# Replacements in a nanobody against a Bacteroidales phage tail protein

The surface covered by this nanobody is mostly β-strand, bordered by short loops, on a phage tail protein from a Bacteroidales bacterium. Every structure and every effect on binding described here came from computation, not experiment.

Target: MDGTRVFQYQLTIKYGTKLIKGLKTTGLKIKPNYEEILLKEQEGDPEEELIDYDTEMSIAGDTWERAASEAATHEDFETLREAASSGVSVAFVYGRMSSGEKIVSGNAKLQDWSEDAGSEKKAGSWSGSMKAVKGTVVFGTYSG

Starting nanobody: EVQLVESGGGLVQAGGSLRLSCVASGIKVRDDMLAWYRQPPGNERDWVATILEDILIYADSVKGRFTVSRDNAKNTLYLQMNSLEPEDTATYYCWDTINQIWGQGTLVTVSS

Co-folded model of the target and the binder:
């Protein structure tokens, strides 16, 4: 198992400027939020206007520790565990990191952290959710 | 305690260029997620570009014409605007995404 073909096409996330050691799956959920508006007394049904979006990224992986040589490029799951308990937001970039691709970025808080210690025959795993801070999410094109 | 101060706005003819600056204090631009937004007269603020480390992200409306960069030694974020159009007329703001702090803005007017 490595990331050669999977990483070539798989959407990935940067936690700050770093990849996440042991990351196996990512997901993106964008949920539009609407609010009813009442413009005139004469109308039958109220109209809805788009107010904002809820943007959330699911992440999951195995409890791999990074090599010392990876400290500048990867976070390990223990750092994410601590972040999940702190409520501190972190910058993120989600998408395919290739010039011309569409990228979601913003600020998010890591939450809903869960770890499974595994068994004698199975490595441990973790999962969590990065919920974007409203007003920080942008959709753009990667050119770097 | 975080402060962002924009400068470099002014009047320019269509097709021209300007470079905006955003000098930061209370943060290091190297370590933060910073962005440019703009607010055309009578309209809402629109996102322009974001920089995080080496990652540069642009709105489709400015891609190819605008370039964001920074000088870490001067703790300054830049926006180089080329091929300016009248639709680019707006007050341009620097935004710190982590601390959610706006600068005061600098006005850019592009005349026909």

Numbering runs sequentially along each chain, without an antibody scheme. At the start, the binder's CDR2 ran alongside target residues 140–143, with framework Trp47 against target Val138, Phe139 and Gly140, and framework Asp60 salt-bridged to target Lys102. Each design was made from the best one so far, called the reference, and compared with it.

## 1. Tyr58Trp

The predicted effect of Tyr58Trp was an increase in binding. Both residues at this CDR2 position made a backbone hydrogen bond with target Thr141. Tryptophan gave up tyrosine's packing against target Ser143, while binder Ile55 gained contact with target Met97. The larger ring may have settled the loop differently, though the contacts offered no clear explanation. This became the reference.

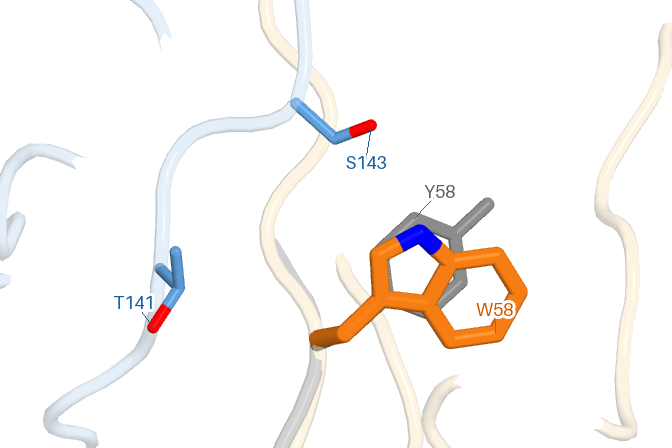
Tyr58Trp beside target Thr141 and Ser143, with the old side chain gray, the new one orange and target residues blue. Here and below, any dashes link polar atoms that lie close in one sampled model; only those that persist from model to model count as bonds in the text.

## 2. Ile57Met

The Ile57Met variant was predicted to bind about as tightly as the reference. Isoleucine in CDR2 lay against target Ile103, Gly140 and Thr141. The longer, flexible methionine traded Thr141 for Val104 and Ser105, and binder Ile55 reached target Lys14. The wider reach brought no net gain, so isoleucine stayed.

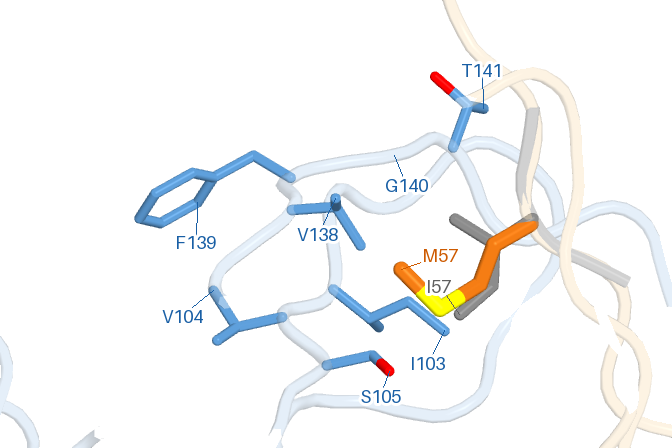
Ile57Met with target Ile103, Val104, Ser105 and Gly140.

## 3. Leu56Pro

The modelled interaction suffered badly with Leu56Pro. Leucine had shared a backbone hydrogen bond with target Ser143, and the variant could not be placed reliably. Proline lacks an amide hydrogen and restricts the backbone, either of which could disrupt that pairing.

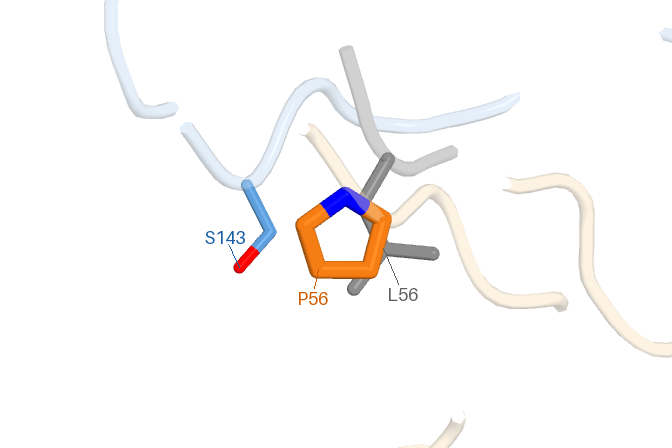
Leu56Pro, overlaid on the earlier pose, beside target Ser143.

## 4. Leu56Asn

With Leu56Asn, predicted binding stayed about where it was. Asparagine kept the bond to target Ser143, suggesting that the main chain mattered more here than a hydrophobic side chain. Binder Ile55 lost target Met97 at no evident cost.

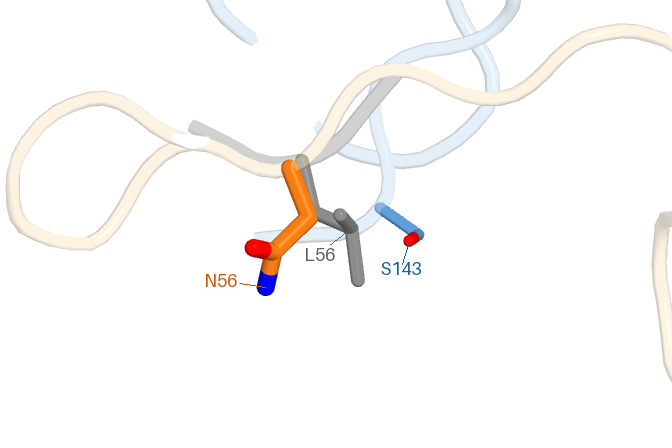
Leu56Asn beside target Ser143.

## 5. Asp31Tyr

The Asp31Tyr variant's computed affinity remained roughly level with the reference. This CDR1 aspartate only grazed target Thr17, and tyrosine found no lasting partner. Elsewhere, binder Met33 moved from target Val93 to Ala91 and Gly106, and binder Leu52 gained target Gly16. The salt bridge from binder Glu53 to target Lys14 disappeared, as did the contact between binder Ile55 and target Met97. These shifts may have offset one another.

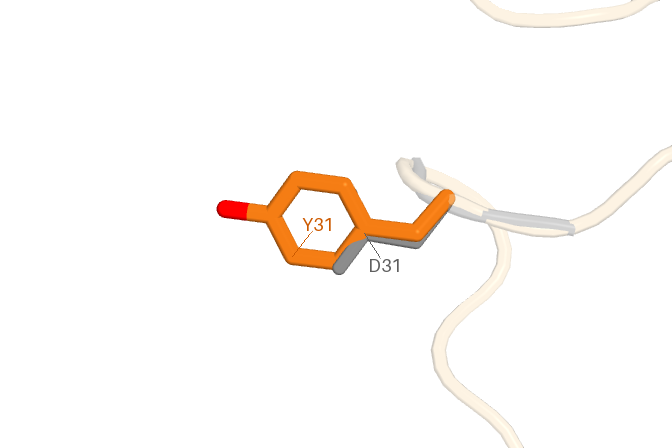
Asp31Tyr, with the old binder overlaid on the new pose and no target residue close enough to draw.

## 6. Leu56Ile

Predicted binding held steady with Leu56Ile. The backbone bond to target Ser143 survived the move to a β-branched side chain, again pointing to a main-chain role. Leucine was retained.

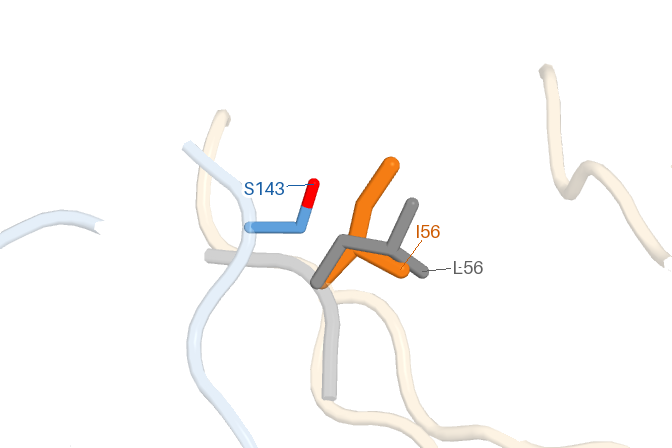
Leu56Ile beside target Ser143.

## 7. Ile55Tyr

For Ile55Tyr, the computed change was a decrease in binding. Isoleucine in CDR2 had packed against target Met97 and Tyr142, whereas tyrosine touched Lys14 and Tyr142. Since losing Met97 had been harmless before, the likelier problem was fitting a large, polar-tipped ring where a compact aliphatic group had been.

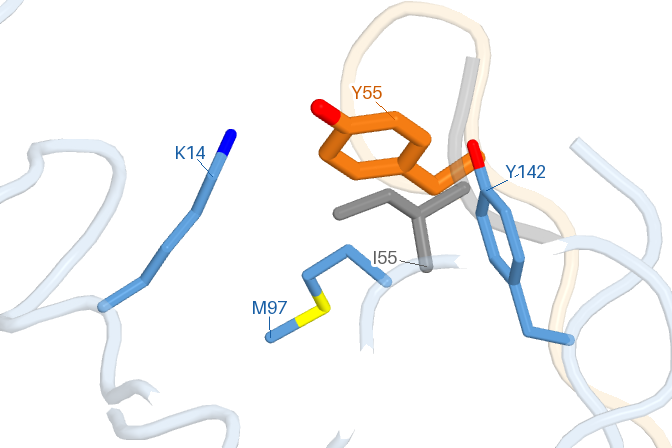
Ile55Tyr among target Lys14, Met97 and Tyr142.

## 8. Leu52Pro

The Leu52Pro variant was predicted to bind far less tightly than the reference. Leucine had rested on the target loop at Thr17, and no dependable complex emerged with proline. The replacement shortened the side chain and may also have distorted CDR2.

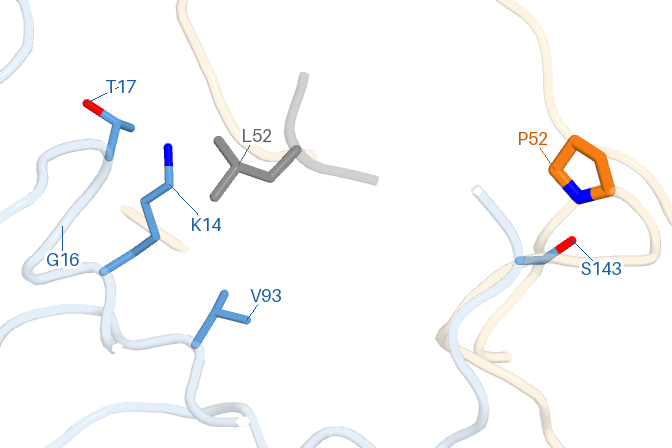
Leu52Pro, overlaid on the earlier pose, near target Lys14, Gly16, Thr17 and Val93.

## 9. Thr97Val

The modelled interaction benefited from Thr97Val. This CDR3 threonine had touched target Ala91 and hydrogen-bonded to Asn107 through the backbone. Valine, similar in shape but with a methyl for the hydroxyl, packed against target Gly106 and Thr136 instead, and plausibly suited close packing better.

Binder Met33 again moved from target Val93 to Ala91 and Gly106, binder Glu53 exchanged its salt bridge to target Lys14 for contact with Thr17, and binder Ile55 left target Met97. Much of this had also happened with Asp31Tyr, so it was unlikely to explain the gain alone. The reference now carried Tyr58Trp/Thr97Val.

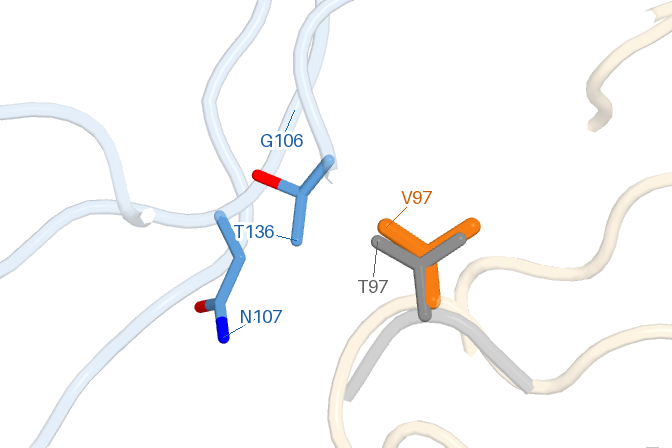
Thr97Val near target Gly106, Asn107 and Thr136, with the old binder overlaid on the new pose.

## 10. Ile57Met

With Ile57Met on this reference, predicted binding got much worse. Methionine again added target Val104 and Ser105 to isoleucine's Ile103 and Gly140. Binder Val97 gained a backbone hydrogen bond to target Asn107, but binder Ile98 lost its packing on that residue and binder Gln100 lost target Thr136. A replacement tolerated earlier seemed here to unsettle CDR3.

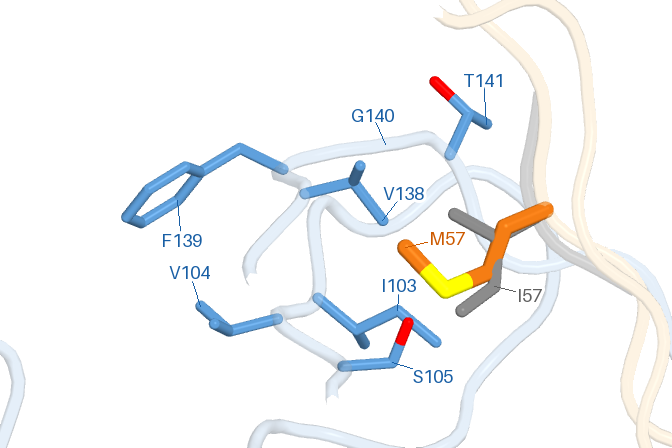
Ile57Met with target Ile103, Val104, Ser105 and Gly140.

## 11. Ile57Asp

The Ile57Asp variant's computed affinity sank far below the reference. Isoleucine had covered target Ile103 and Gly140, and aspartate yielded no credible binding geometry. Burying a carboxylate against that nonpolar patch would probably be costly.

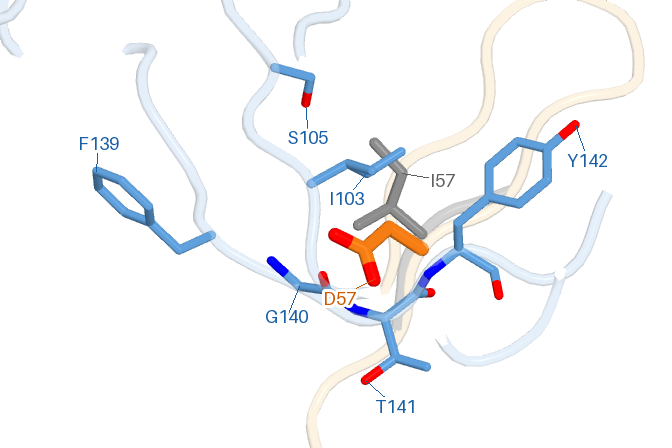
Ile57Asp, overlaid on the earlier pose, near target Ile103, Ser105 and Gly140.

## 12. Ile98Phe

Predicted binding deteriorated sharply with Ile98Phe. This CDR3 isoleucine had packed on target Ala91 and Asn107, with a backbone hydrogen bond to the latter. The variant had no trustworthy pose, perhaps because the ring was too bulky to let the chains approach.

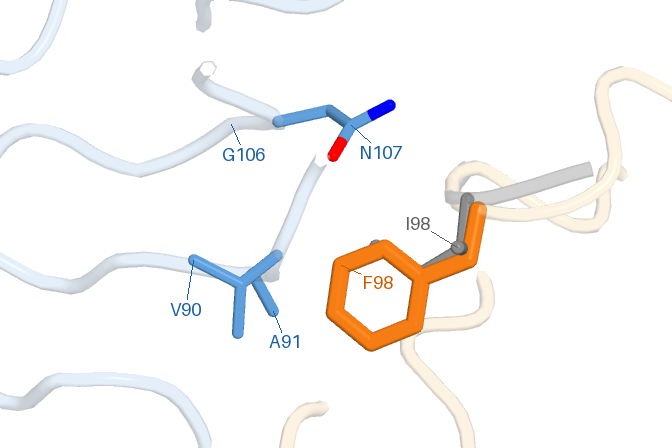
Ile98Phe, overlaid on the earlier pose, near target Val90, Ala91, Gly106 and Asn107.

## 13. Ile57Ser

The predicted change for Ile57Ser was a large decrease in binding, again without a reliable complex. Serine is uncharged, so charge was probably not the whole problem with aspartate. Both lack the hydrophobic bulk that isoleucine laid over target Ile103 and Gly140.

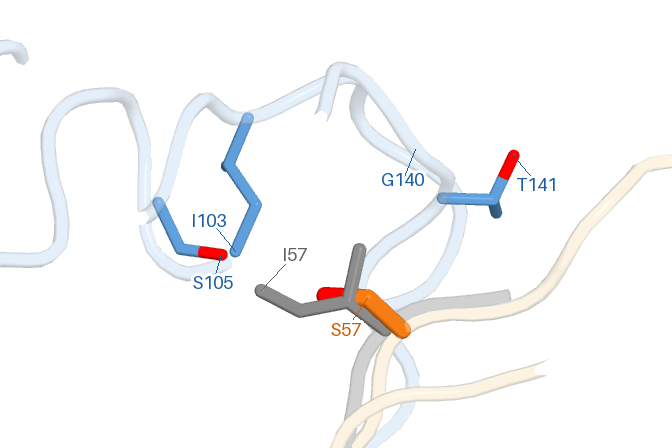
Ile57Ser, overlaid on the earlier pose, near target Ile103, Ser105 and Gly140.

## 14. Leu52Asp

The Leu52Asp variant was expected to bind much more weakly than the reference. Leucine had been touching target Gly16 and Thr17, while aspartate left the docking uncertain. Together with proline, this suggested that the position needed leucine's nonpolar reach.

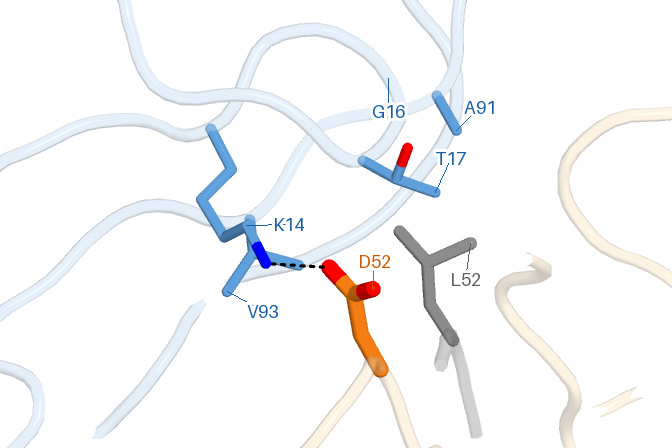
Leu52Asp near target Lys14, Gly16, Thr17 and Val93.

## 15. Met33Ala

The modelled interaction suffered heavily with Met33Ala, and no convincing pose remained. Methionine had extended from CDR1 onto target Ala91 and Gly106. Such small residues leave room for a partner to fill, and alanine was probably too short.

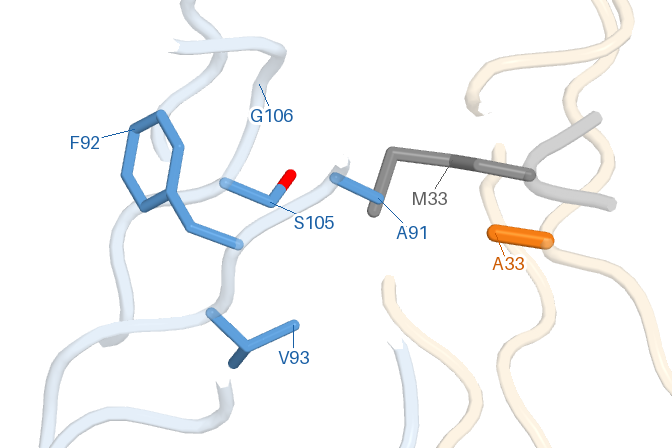
Met33Ala near target Ala91, Val93, Ser105 and Gly106.

## 16. Glu53Gln/Ile98Val

With Glu53Gln/Ile98Val, predicted binding got better. In CDR2, neutral glutamine kept glutamate's packing on target Thr17 but not its hydrogen bond. In CDR3, the smaller valine preserved all of isoleucine's contacts with target Ala91 and Asn107, and binder Met33 additionally reached target Ser105. Removing a charge that had lost its salt bridge may have helped, as may a closer CDR3 fit, but neither replacement was tested alone. Both entered the reference.

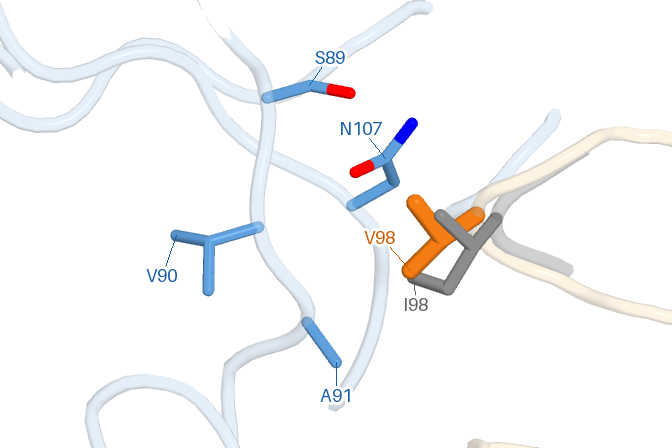
Ile98Val with target Ser89, Val90, Ala91 and Asn107.

## 17. Ile57Met

On the updated reference, the Ile57Met variant's computed affinity stayed about level. Methionine kept target Ile103 and Gly140 and added Val104, Ser105, Val138 and Phe139. Across three backgrounds it touched more residues without ever improving the prediction, so isoleucine stayed.

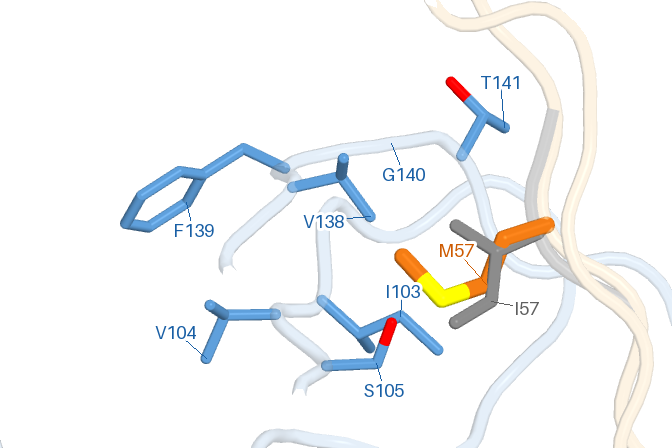
Ile57Met with target Ile103, Val104, Ser105, Val138, Phe139 and Gly140.

## What this target wants from a binder

The best design was Glu53Gln/Tyr58Trp/Thr97Val/Ile98Val. Its predicted binding was far better than the starting nanobody's, although the modelled interface was only moderately confident.

Final nanobody: EVQLVESGGGLVQAGGSLRLSCVASGIKVRDDMLAWYRQPPGNERDWVATILQDILIWADSVKGRFTVSRDNAKNTLYLQMNSLEPEDTATYYCWDVVNQIWGQGTLVTVSS

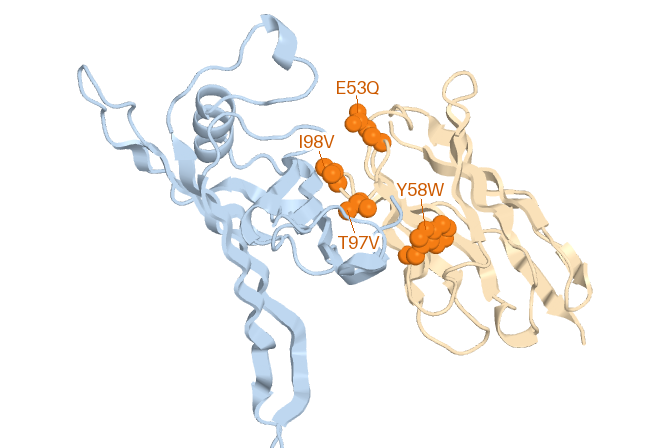
The final complex, with the target pale blue, the binder pale orange and side chains that differ from the start as orange spheres.

The predictions favored backbone pairing from binder positions 56 and 58 to target Ser143 and Thr141. Position 56 accepted leucine, isoleucine or asparagine, and 58 did better with tryptophan than tyrosine. Around that pairing they favored nonpolar side chains: binder Ile57 over target Ile103 and Gly140, Ile55 against target Tyr142, Leu52 at target Thr17, and the long Met33 over target Ala91 and Gly106.

In CDR3 they favored compact aliphatic residues, with Val97 at target Gly106 and Val98 at target Ala91 and Asn107, the latter supported only jointly with binder Gln53. Binder Trp47 and Asp60 kept their contacts but were never varied.

On the binder, the predictions argued against proline at 52 or 56, aspartate at 52 or 57, serine at 57, alanine at 33, tyrosine at 55 and phenylalanine at 98. Methionine at 57 was neutral at best, and its effect depended on the rest of the design.